# Tuning a nanobody against a thioesterase domain-containing protein

The target is a thioesterase domain-containing protein from unclassified Betaproteobacteria.

Target sequence: MQLKPLPGAQEFSWPIRVYYQHTDAGGMVFHGKYLDFMEAARAEMLQSLGFDLGEMMRRDRVIFVVHTLQITYHKPALLNDLLAVTARTVEVRRARLVMEQQVRRDEEILVSAGLTLACLQGETRQPIAVPRALATKLQEQT

Starting nanobody, numbered sequentially along the chain: QVQLVESGGGLVQVGGSLRLSCVVSGSVTMLPYMGWYRQAPGKRREMVADILINGDINYAGSVKGRFTISRDNAKKTSYLQMNNVKPEDTGVYYCRLLWWGDYWGQGTQVTVSS

Co-folded model of the target and the binder:
Amino acid sequence: MQLKPLPGAQEFSWPIRVYYQHTDAGGMVFHGKYLDFMEAARAEMLQSLGFDLGEMMRRDRVIFVVHTLQITYHKPALLNDLLAVTARTVEVRRARLVMEQQVRRDEEILVSAGLTLACLQGETRQPIAVPRALATKLQEQT
Amino acid sequence: QVQLVESGGGLVQVGGSLRLSCVVSGSVTMLPYMGWYRQAPGKRREMVADILINGDINYAGSVKGRFTISRDNAKKTSYLQMNNVKPEDTGVYYCRLLWWGDYWGQGTQVTVSS
Repeated sequence: MQLKPLPGAQEFSWPIRVYYQHTDAGGMVFHGKYLDFMEAARAEMLQSLGFDLGEMMRRDRVIFVVHTLQITYHKPALLNDLLAVTARTVEVRRARLVMEQQVRRDEEILVSAGLTLACLQGETRQPIAVPRALATKLQEQT
Repeated sequence: QVQLVESGGGLVQVGGSLRLSCVVSGSVTMLPYMGWYRQAPGKRREMVADILINGDINYAGSVKGRFTISRDNAKKTSYLQMNNVKPEDTGVYYCRLLWWGDYWGQGTQVTVSS
């Protein structure tokens, strides 16, 4: 499968339907749930590139953790919304990934975030290089 | 590249049935979201039915109980079964895929006549 770099309109996107469990009594998504949505989108992006997080932990002894996060809540997502949760790699560093993510309803941006993931050795929790195969795939998208 | 092609549209009498198909081609390994939308002349495009990879289905109120969405993942195809059609169901029907982008088909015309 060939992944061609395209202008930002072709970034990874994952659908999430808003259910009761995501909302407060007013029918708005609880602010912490957006972090769960974004994590799911990142995991699905990696899976789509051929990288299973569970296998990476077991075989390569590599984990990713959020190191920094800047998030802006522009407008609330509501019960029954269909969300498109995006993920775009901005930069691949030796032991870090810089990413941007958005939660959208159609063309409307509801939440935007910039984040850095740290790549760690699973047992020692020390920084370790992003696996070369993954780094190559992600760099092809930057 | 990824293409969506709708088929099965045409003329159908009020109260009749029609089955639409949307075939996805190209480098697509999963169908996380498939949706059917329609646009009547002079109106905005509206969601009719959609289905998520986990099997959850949603219908617009105007078609609930009359239309059924389904999919065949092996054939990369989504279906919209339209039963008991009404004049207001007339329009161009589009399918939509969300996966590494937002993709739409070219549309297929459905015309409900009395």

All structures and binding effects here are computed predictions, not measurements.

## Round 1

What happens when the nanobody's CDR1 Tyr33 goes to Phe and CDR2 Leu52 to Gly?

Prediction: The modelled interaction gets much weaker. Phe33 still rests against the target's Pro15 and Leu82, but glycine has no side chain to replace Leu52 against target Arg17. The pose shifts, and binder Asn58 also loses Arg17. The starting design remains the baseline.

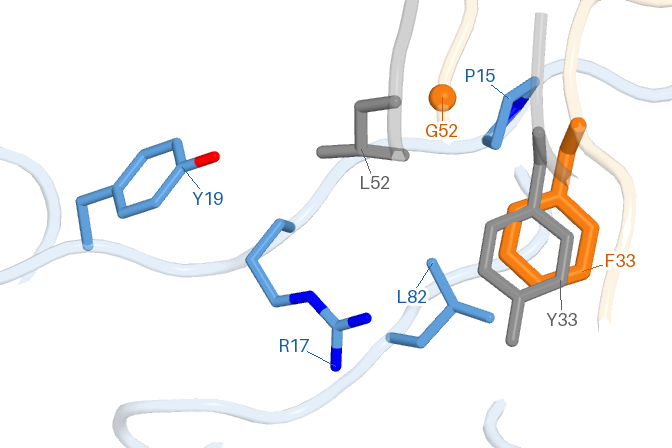
Tyr33 to Phe and Leu52 to Gly near Pro15, Arg17 and Leu82, with old side chains gray, new ones orange and target residues blue. Only one of the repeated predictions is pictured each time, with dashes for its possible hydrogen bonds; the text goes by what most predictions agree on, which may be fewer bonds.

## Round 2

How do Thr29 to Ile and Pro32 to Ala in CDR1 fare with Gly101 to Arg in CDR3?

Prediction: Predicted binding is sharply reduced, with no reliable pose. Thr29 had no stable contact and Gly101 only grazed target Glu11. Pro32 lay against the target's Trp14 and Pro15, where alanine offers less surface.

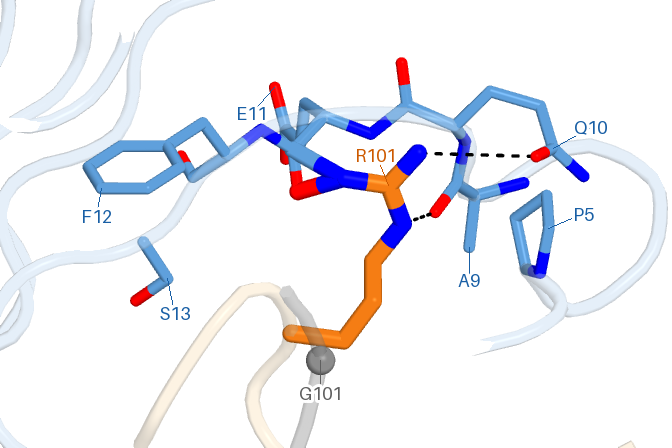
Gly101 to Arg near target Gln10, Glu11 and Phe12.

## Round 3

What about Ser27 to Gly, Asn54 to Phe and Arg96 to Glu?

Prediction: These are expected to hurt badly, leaving the placement uncertain. Ser27 and Asn54 contributed little contact, but CDR3's Arg96 formed a salt bridge with target Asp106. Glutamate may turn that attraction into repulsion.

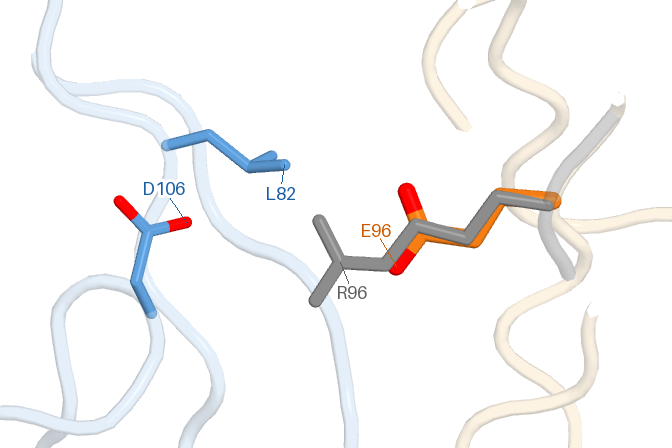
Arg96 to Glu, overlaid on the baseline pose, with target Leu82 and Asp106.

## Round 4

What do Met30 to Leu and Asp56 to Leu do?

Prediction: Predicted binding is essentially unchanged, so the baseline stays. Leu30 only brushes target Trp14, where methionine packed, and Leu56 gives up aspartate's hydrogen bond and packing with target Tyr19. Binder Leu52 also leaves Arg17. The contacts don't explain why these losses cost so little.

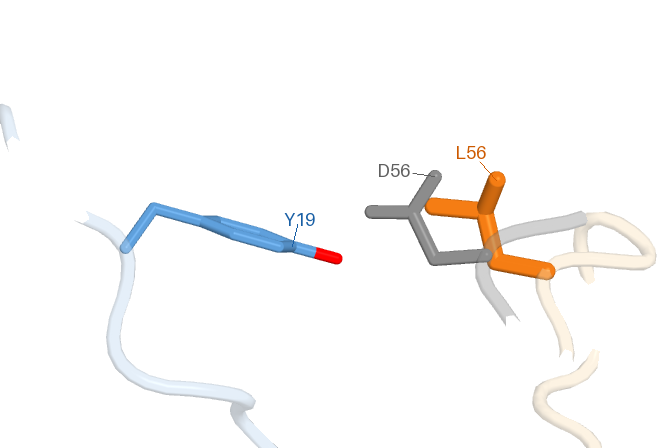
Asp56 to Leu beside target Tyr19.

## Round 5

How does the design respond to Asp50 to Lys, Asn54 to Lys and Gly101 to Arg?

Prediction: The modelled interaction weakens greatly, and no dependable pose emerges. CDR2's Asp50 paired with target Arg17, which lysine would probably repel, though the other two new charges may contribute.

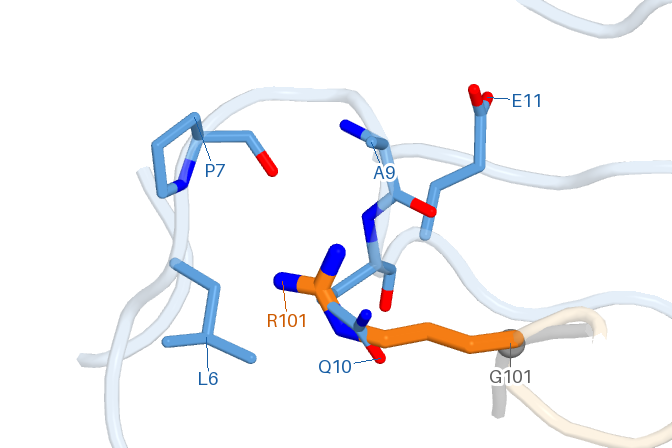
Gly101 to Arg, overlaid on the baseline pose, near target Gln10 and Glu11.

## Round 6

Within CDR3, what follows from Arg96 to Lys, Leu98 to Phe and Trp100 to Leu?

Prediction: Predicted binding falls steeply, without a trustworthy pose. Lys96 keeps its charge, and Leu98 made only light contacts. Trp100, however, nestled against the target's Phe12, Met45, Ser48, Leu49 and Gln141 and hydrogen-bonded to Ser48. Leucine is smaller and lacks a side-chain donor.

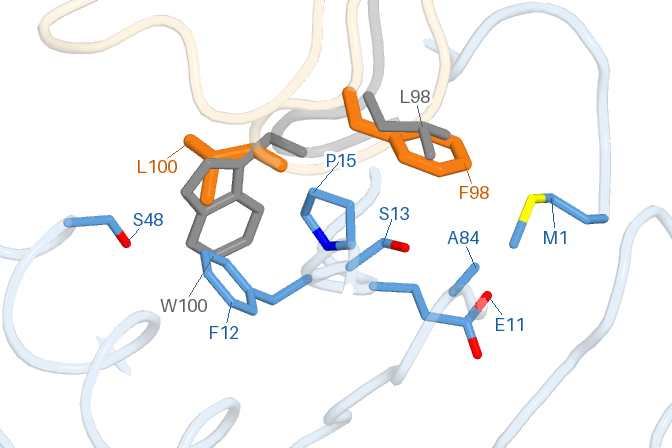
Trp100 to Leu and Leu98 to Phe near target Phe12, Pro15 and Ser48.

## Round 7

Where do Pro32 to Ser, Tyr33 to Leu and Leu52 to Ser lead?

Prediction: They are expected to hurt considerably, and the pose becomes doubtful. The original residues together covered the target's Trp14, Pro15, Arg17 and Leu82. Smaller replacements plausibly leave that surface underpacked.

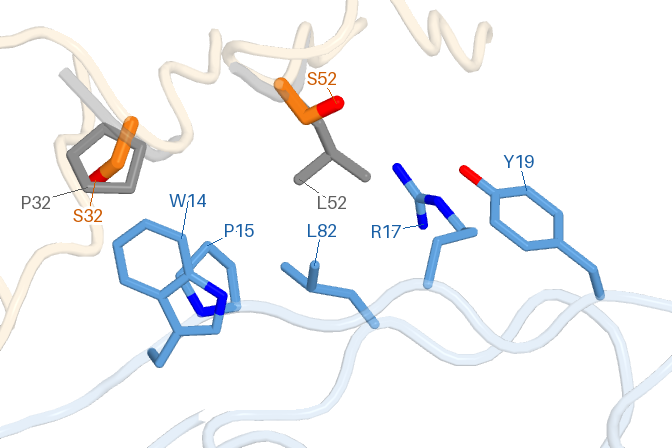
Pro32 to Ser and Leu52 to Ser, overlaid on the baseline pose, near target Trp14, Pro15 and Arg17.

## Round 8

What is the effect of Trp100 to Tyr with Tyr103 to Ser?

Prediction: Predicted binding is greatly reduced, with no convincing placement. Tyr103 hydrogen-bonded to target Gln10, which serine may not reach. Tyr100 stays aromatic, but its single ring may not fill tryptophan's site.

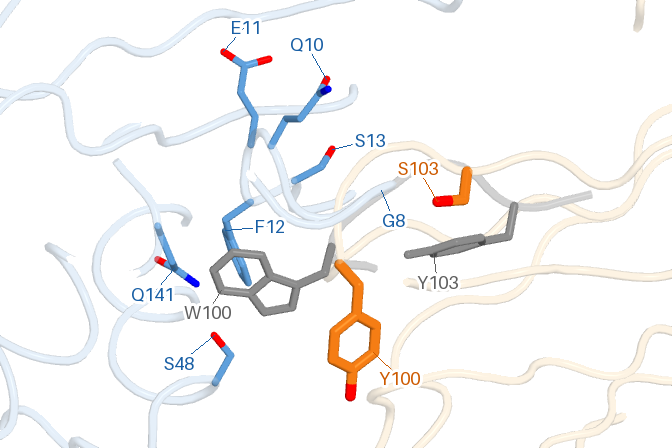
Trp100 to Tyr and Tyr103 to Ser near target Gln10, Phe12 and Ser48.

## Round 9

And Trp100 to Tyr paired with Asp50 to Glu?

Prediction: The modelled interaction gets far weaker, with an unresolved pose. Glu50 keeps the charge facing target Arg17, but its extra length could spoil the salt bridge. Either mutation could be responsible.

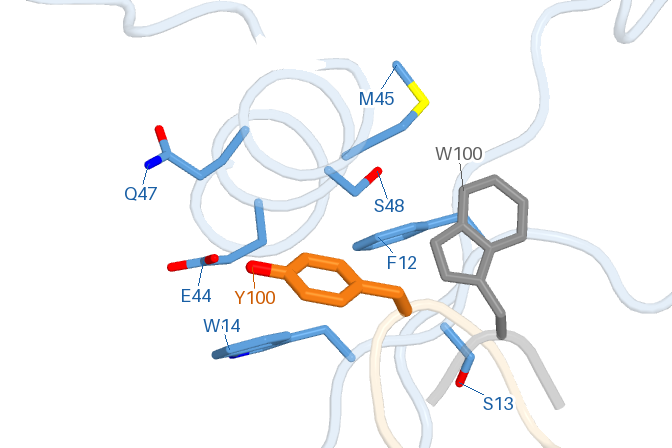
Trp100 to Tyr near target Phe12, Met45 and Ser48.

## Round 10

What comes of Leu52 to Ile, Asn54 to Leu and Trp100 to Leu?

Prediction: This set is expected to hurt severely, and no pose is credible. Ile52 is a conservative swap beside target Arg17, and Asn54 only skimmed Tyr19. Suspicion falls on losing Trp100, whose every replacement has accompanied a large drop.

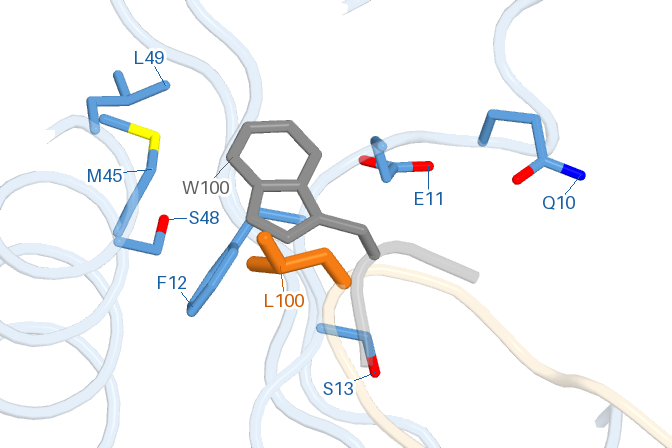
Trp100 to Leu, overlaid on the baseline pose, near target Phe12, Met45 and Leu49.

## Round 11

How do Tyr33 to Arg, Asp56 to Glu and Gly101 to Gln combine?

Prediction: Predicted binding drops heavily, and the pose is unreliable. Arg33 brings charge to the target's nonpolar Pro15 and Leu82, a likely mismatch. Glu56 lengthens the hydrogen-bond partner of target Tyr19, while Gln101 adds bulk near Glu11.

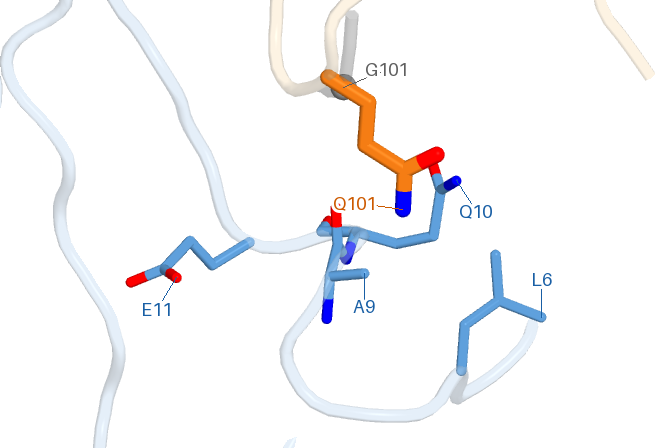
Gly101 to Gln, overlaid on the baseline pose, near target Gln10 and Glu11.

## Round 12

What do Leu52 to Arg, Trp99 to Tyr and Asp102 to Ser bring?

Prediction: The modelled interaction gets weaker. Tyr99 adds the target's Phe12 and Trp14 to tryptophan's Ser48 contact, and Ser102 removes a negative charge near target Glu107. Arg52 gains Pro15 packing and a Tyr19 hydrogen bond, but sits close to target Arg17. That repulsion may outweigh the gains.

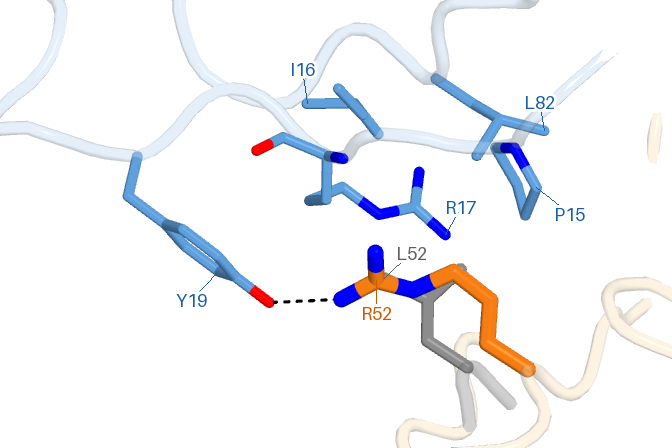
Leu52 to Arg near target Pro15, Arg17 and Tyr19.

## Round 13

What if Asp50 to Glu accompanies Leu98 to Gly?

Prediction: The pair is expected to hurt substantially, with no settled pose. Glu50 again alters the partner of target Arg17. Gly98 removes a side chain lightly touching the target's Ser13, Pro15 and Leu82, and may loosen CDR3.

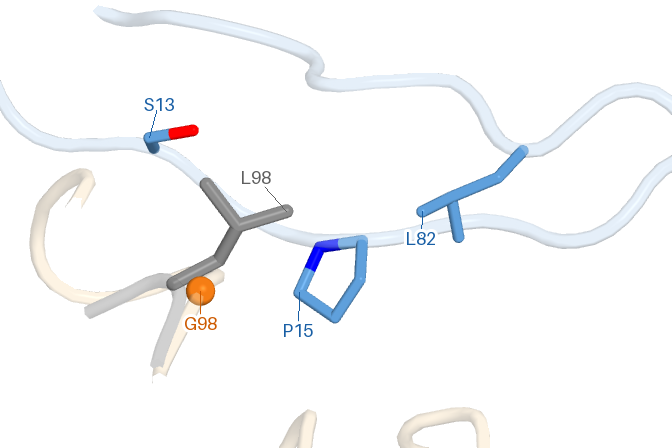
Leu98 to Gly, overlaid on the baseline pose, near target Ser13, Pro15 and Leu82.

## Round 14

How does the nanobody take Leu52 to Phe and Gly101 to Ala?

Prediction: Predicted binding is much reduced. Phe52 extends from target Arg17 to Pro15, Ile16 and Leu82, while Ala101 grazes Glu11 and Ser13. The pose shifts, perhaps to accommodate the bulk. Binder Leu98 gains Leu82 and Trp100 gains a backbone hydrogen bond to Ser13, but Trp100 loses Met45 and Asn58 loses Arg17.

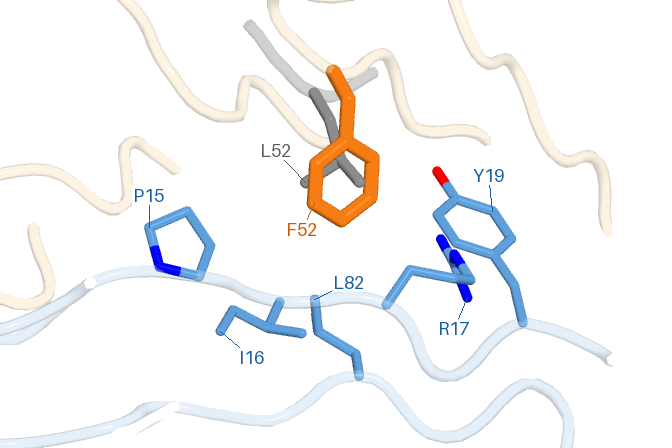
Leu52 to Phe near target Pro15, Ile16, Arg17 and Leu82.

## Round 15

What results from Trp99 to Tyr with Tyr103 to Asp?

Prediction: Predicted binding is improved, and both mutations join the baseline. Where tryptophan met only target Ser48, Tyr99 also packs against Phe12 and Trp14 and forms a backbone hydrogen bond with Ser13. Asp103 surrenders the Gln10 hydrogen bond. The smaller ring may seat CDR3 more snugly, though neither mutation is tested alone.

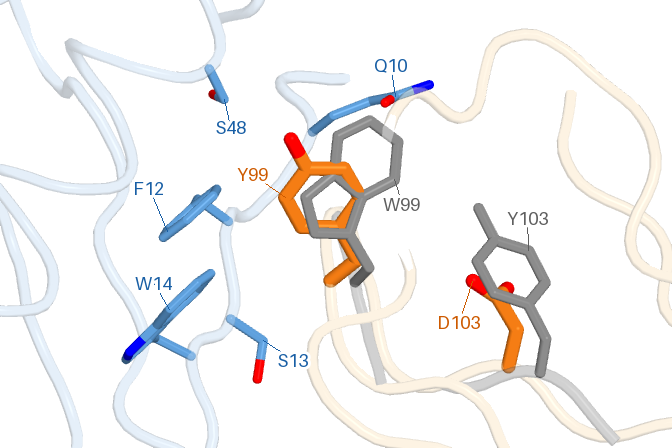
Trp99 to Tyr and Tyr103 to Asp near target Gln10, Phe12, Ser13 and Trp14.

## Round 16

What happens with Leu98 to Ser and Gly101 to Leu?

Prediction: The modelled interaction becomes far weaker, and the placement is uncertain. In the new baseline, Leu98 rests on target Ala84 and Gly101 makes a backbone hydrogen bond with Glu11. Serine sheds nonpolar surface, and leucine may obstruct that close approach.

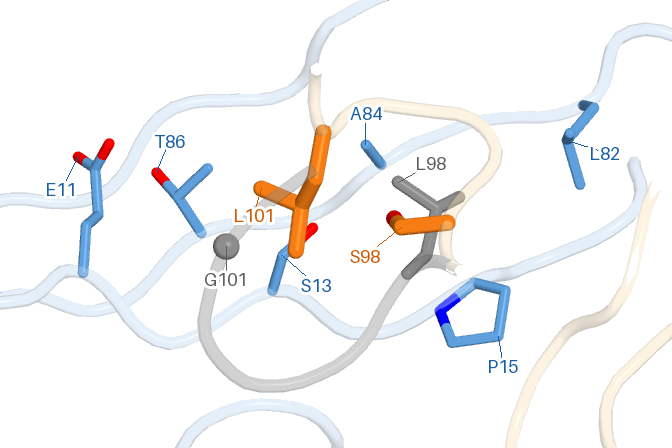
Leu98 to Ser and Gly101 to Leu, overlaid on the baseline pose, near target Glu11 and Ala84.

## Round 17

How do Pro32 to Glu and Tyr99 to Glu perform?

Prediction: They are expected to hurt greatly, leaving no reliable pose. Both original rings lay against target Trp14, with Pro32 also meeting Pro15 and Tyr99 meeting Phe12. Burying carboxylates against these nonpolar rings is probably costly.

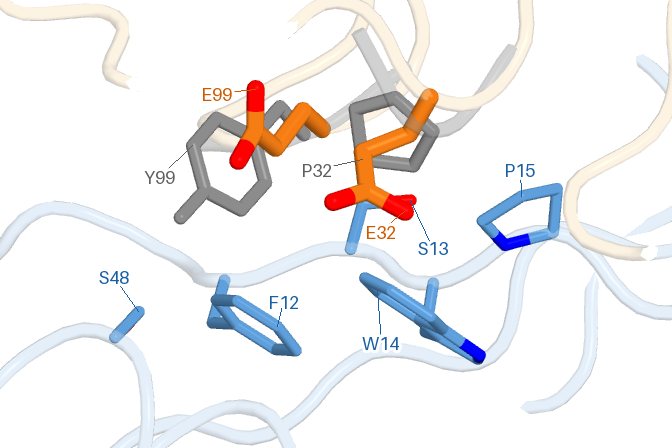
Pro32 to Glu and Tyr99 to Glu, overlaid on the baseline pose, near target Phe12, Trp14 and Pro15.

## Round 18

What about Leu52 to Ile, Ile53 to Asp and Leu98 to Phe?

Prediction: The modelled interaction gets stronger, and all three are kept. Phe98 spreads beyond target Ala84 to Ser13, Trp14 and Pro15. Ile52 trades Arg17 for Pro15, and Asp53 packs against Trp14, which isoleucine only brushed. Broader packing may offset the loss of binder Arg96's salt bridge with Asp106. Phe98 and Ile52 fared poorly in rounds 6 and 10, but both of those variants lacked Trp100.

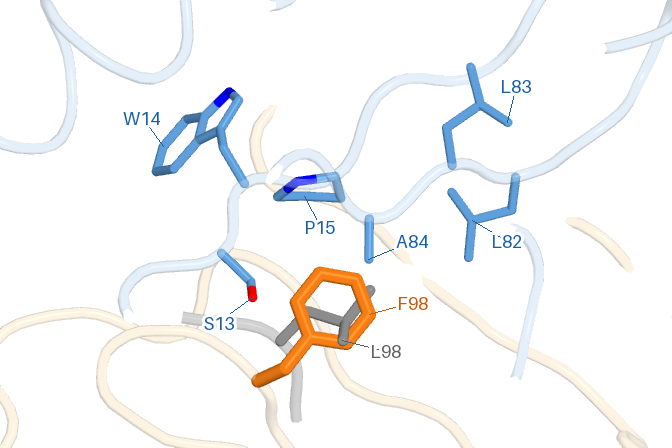
Leu98 to Phe near target Ser13, Trp14, Pro15 and Ala84.

## What this target wants

The best design combines rounds 15 and 18, with a confidently modelled interface and better predicted binding than the start.

Final sequence: QVQLVESGGGLVQVGGSLRLSCVVSGSVTMLPYMGWYRQAPGKRREMVADIIDNGDINYAGSVKGRFTISRDNAKKTSYLQMNNVKPEDTGVYYCRLFYWGDDWGQGTQVTVSS

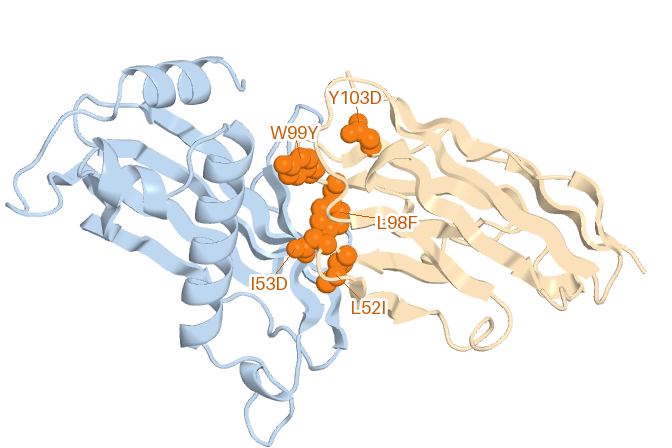
The final complex, target pale blue and binder pale orange, with side chains that differ from the start as orange spheres.

The predictions favor an aromatic CDR3: Phe98 and Tyr99 along the target strand from Phe12 to Pro15, and Trp100 against Phe12, Met45 and Leu49, hydrogen-bonding to Ser48. Binder Gly101 appears to let the backbone approach target Glu11.

They also favor binder Pro32, Tyr33 and a medium-sized aliphatic residue at 52 around target Pro15, with Asp50 facing Arg17. In the final model, binder Asp56 bridges to Arg17 too and hydrogen-bonds to Tyr19, although round 4 suggests it is replaceable.

Since mutations always came in groups, individual lessons are inferences. The predictions argue against replacing Trp100 or Asp50, enlarging Gly101, shrinking position 98, charging positions 32, 33 or 99, and placing positive charge beside target Arg17.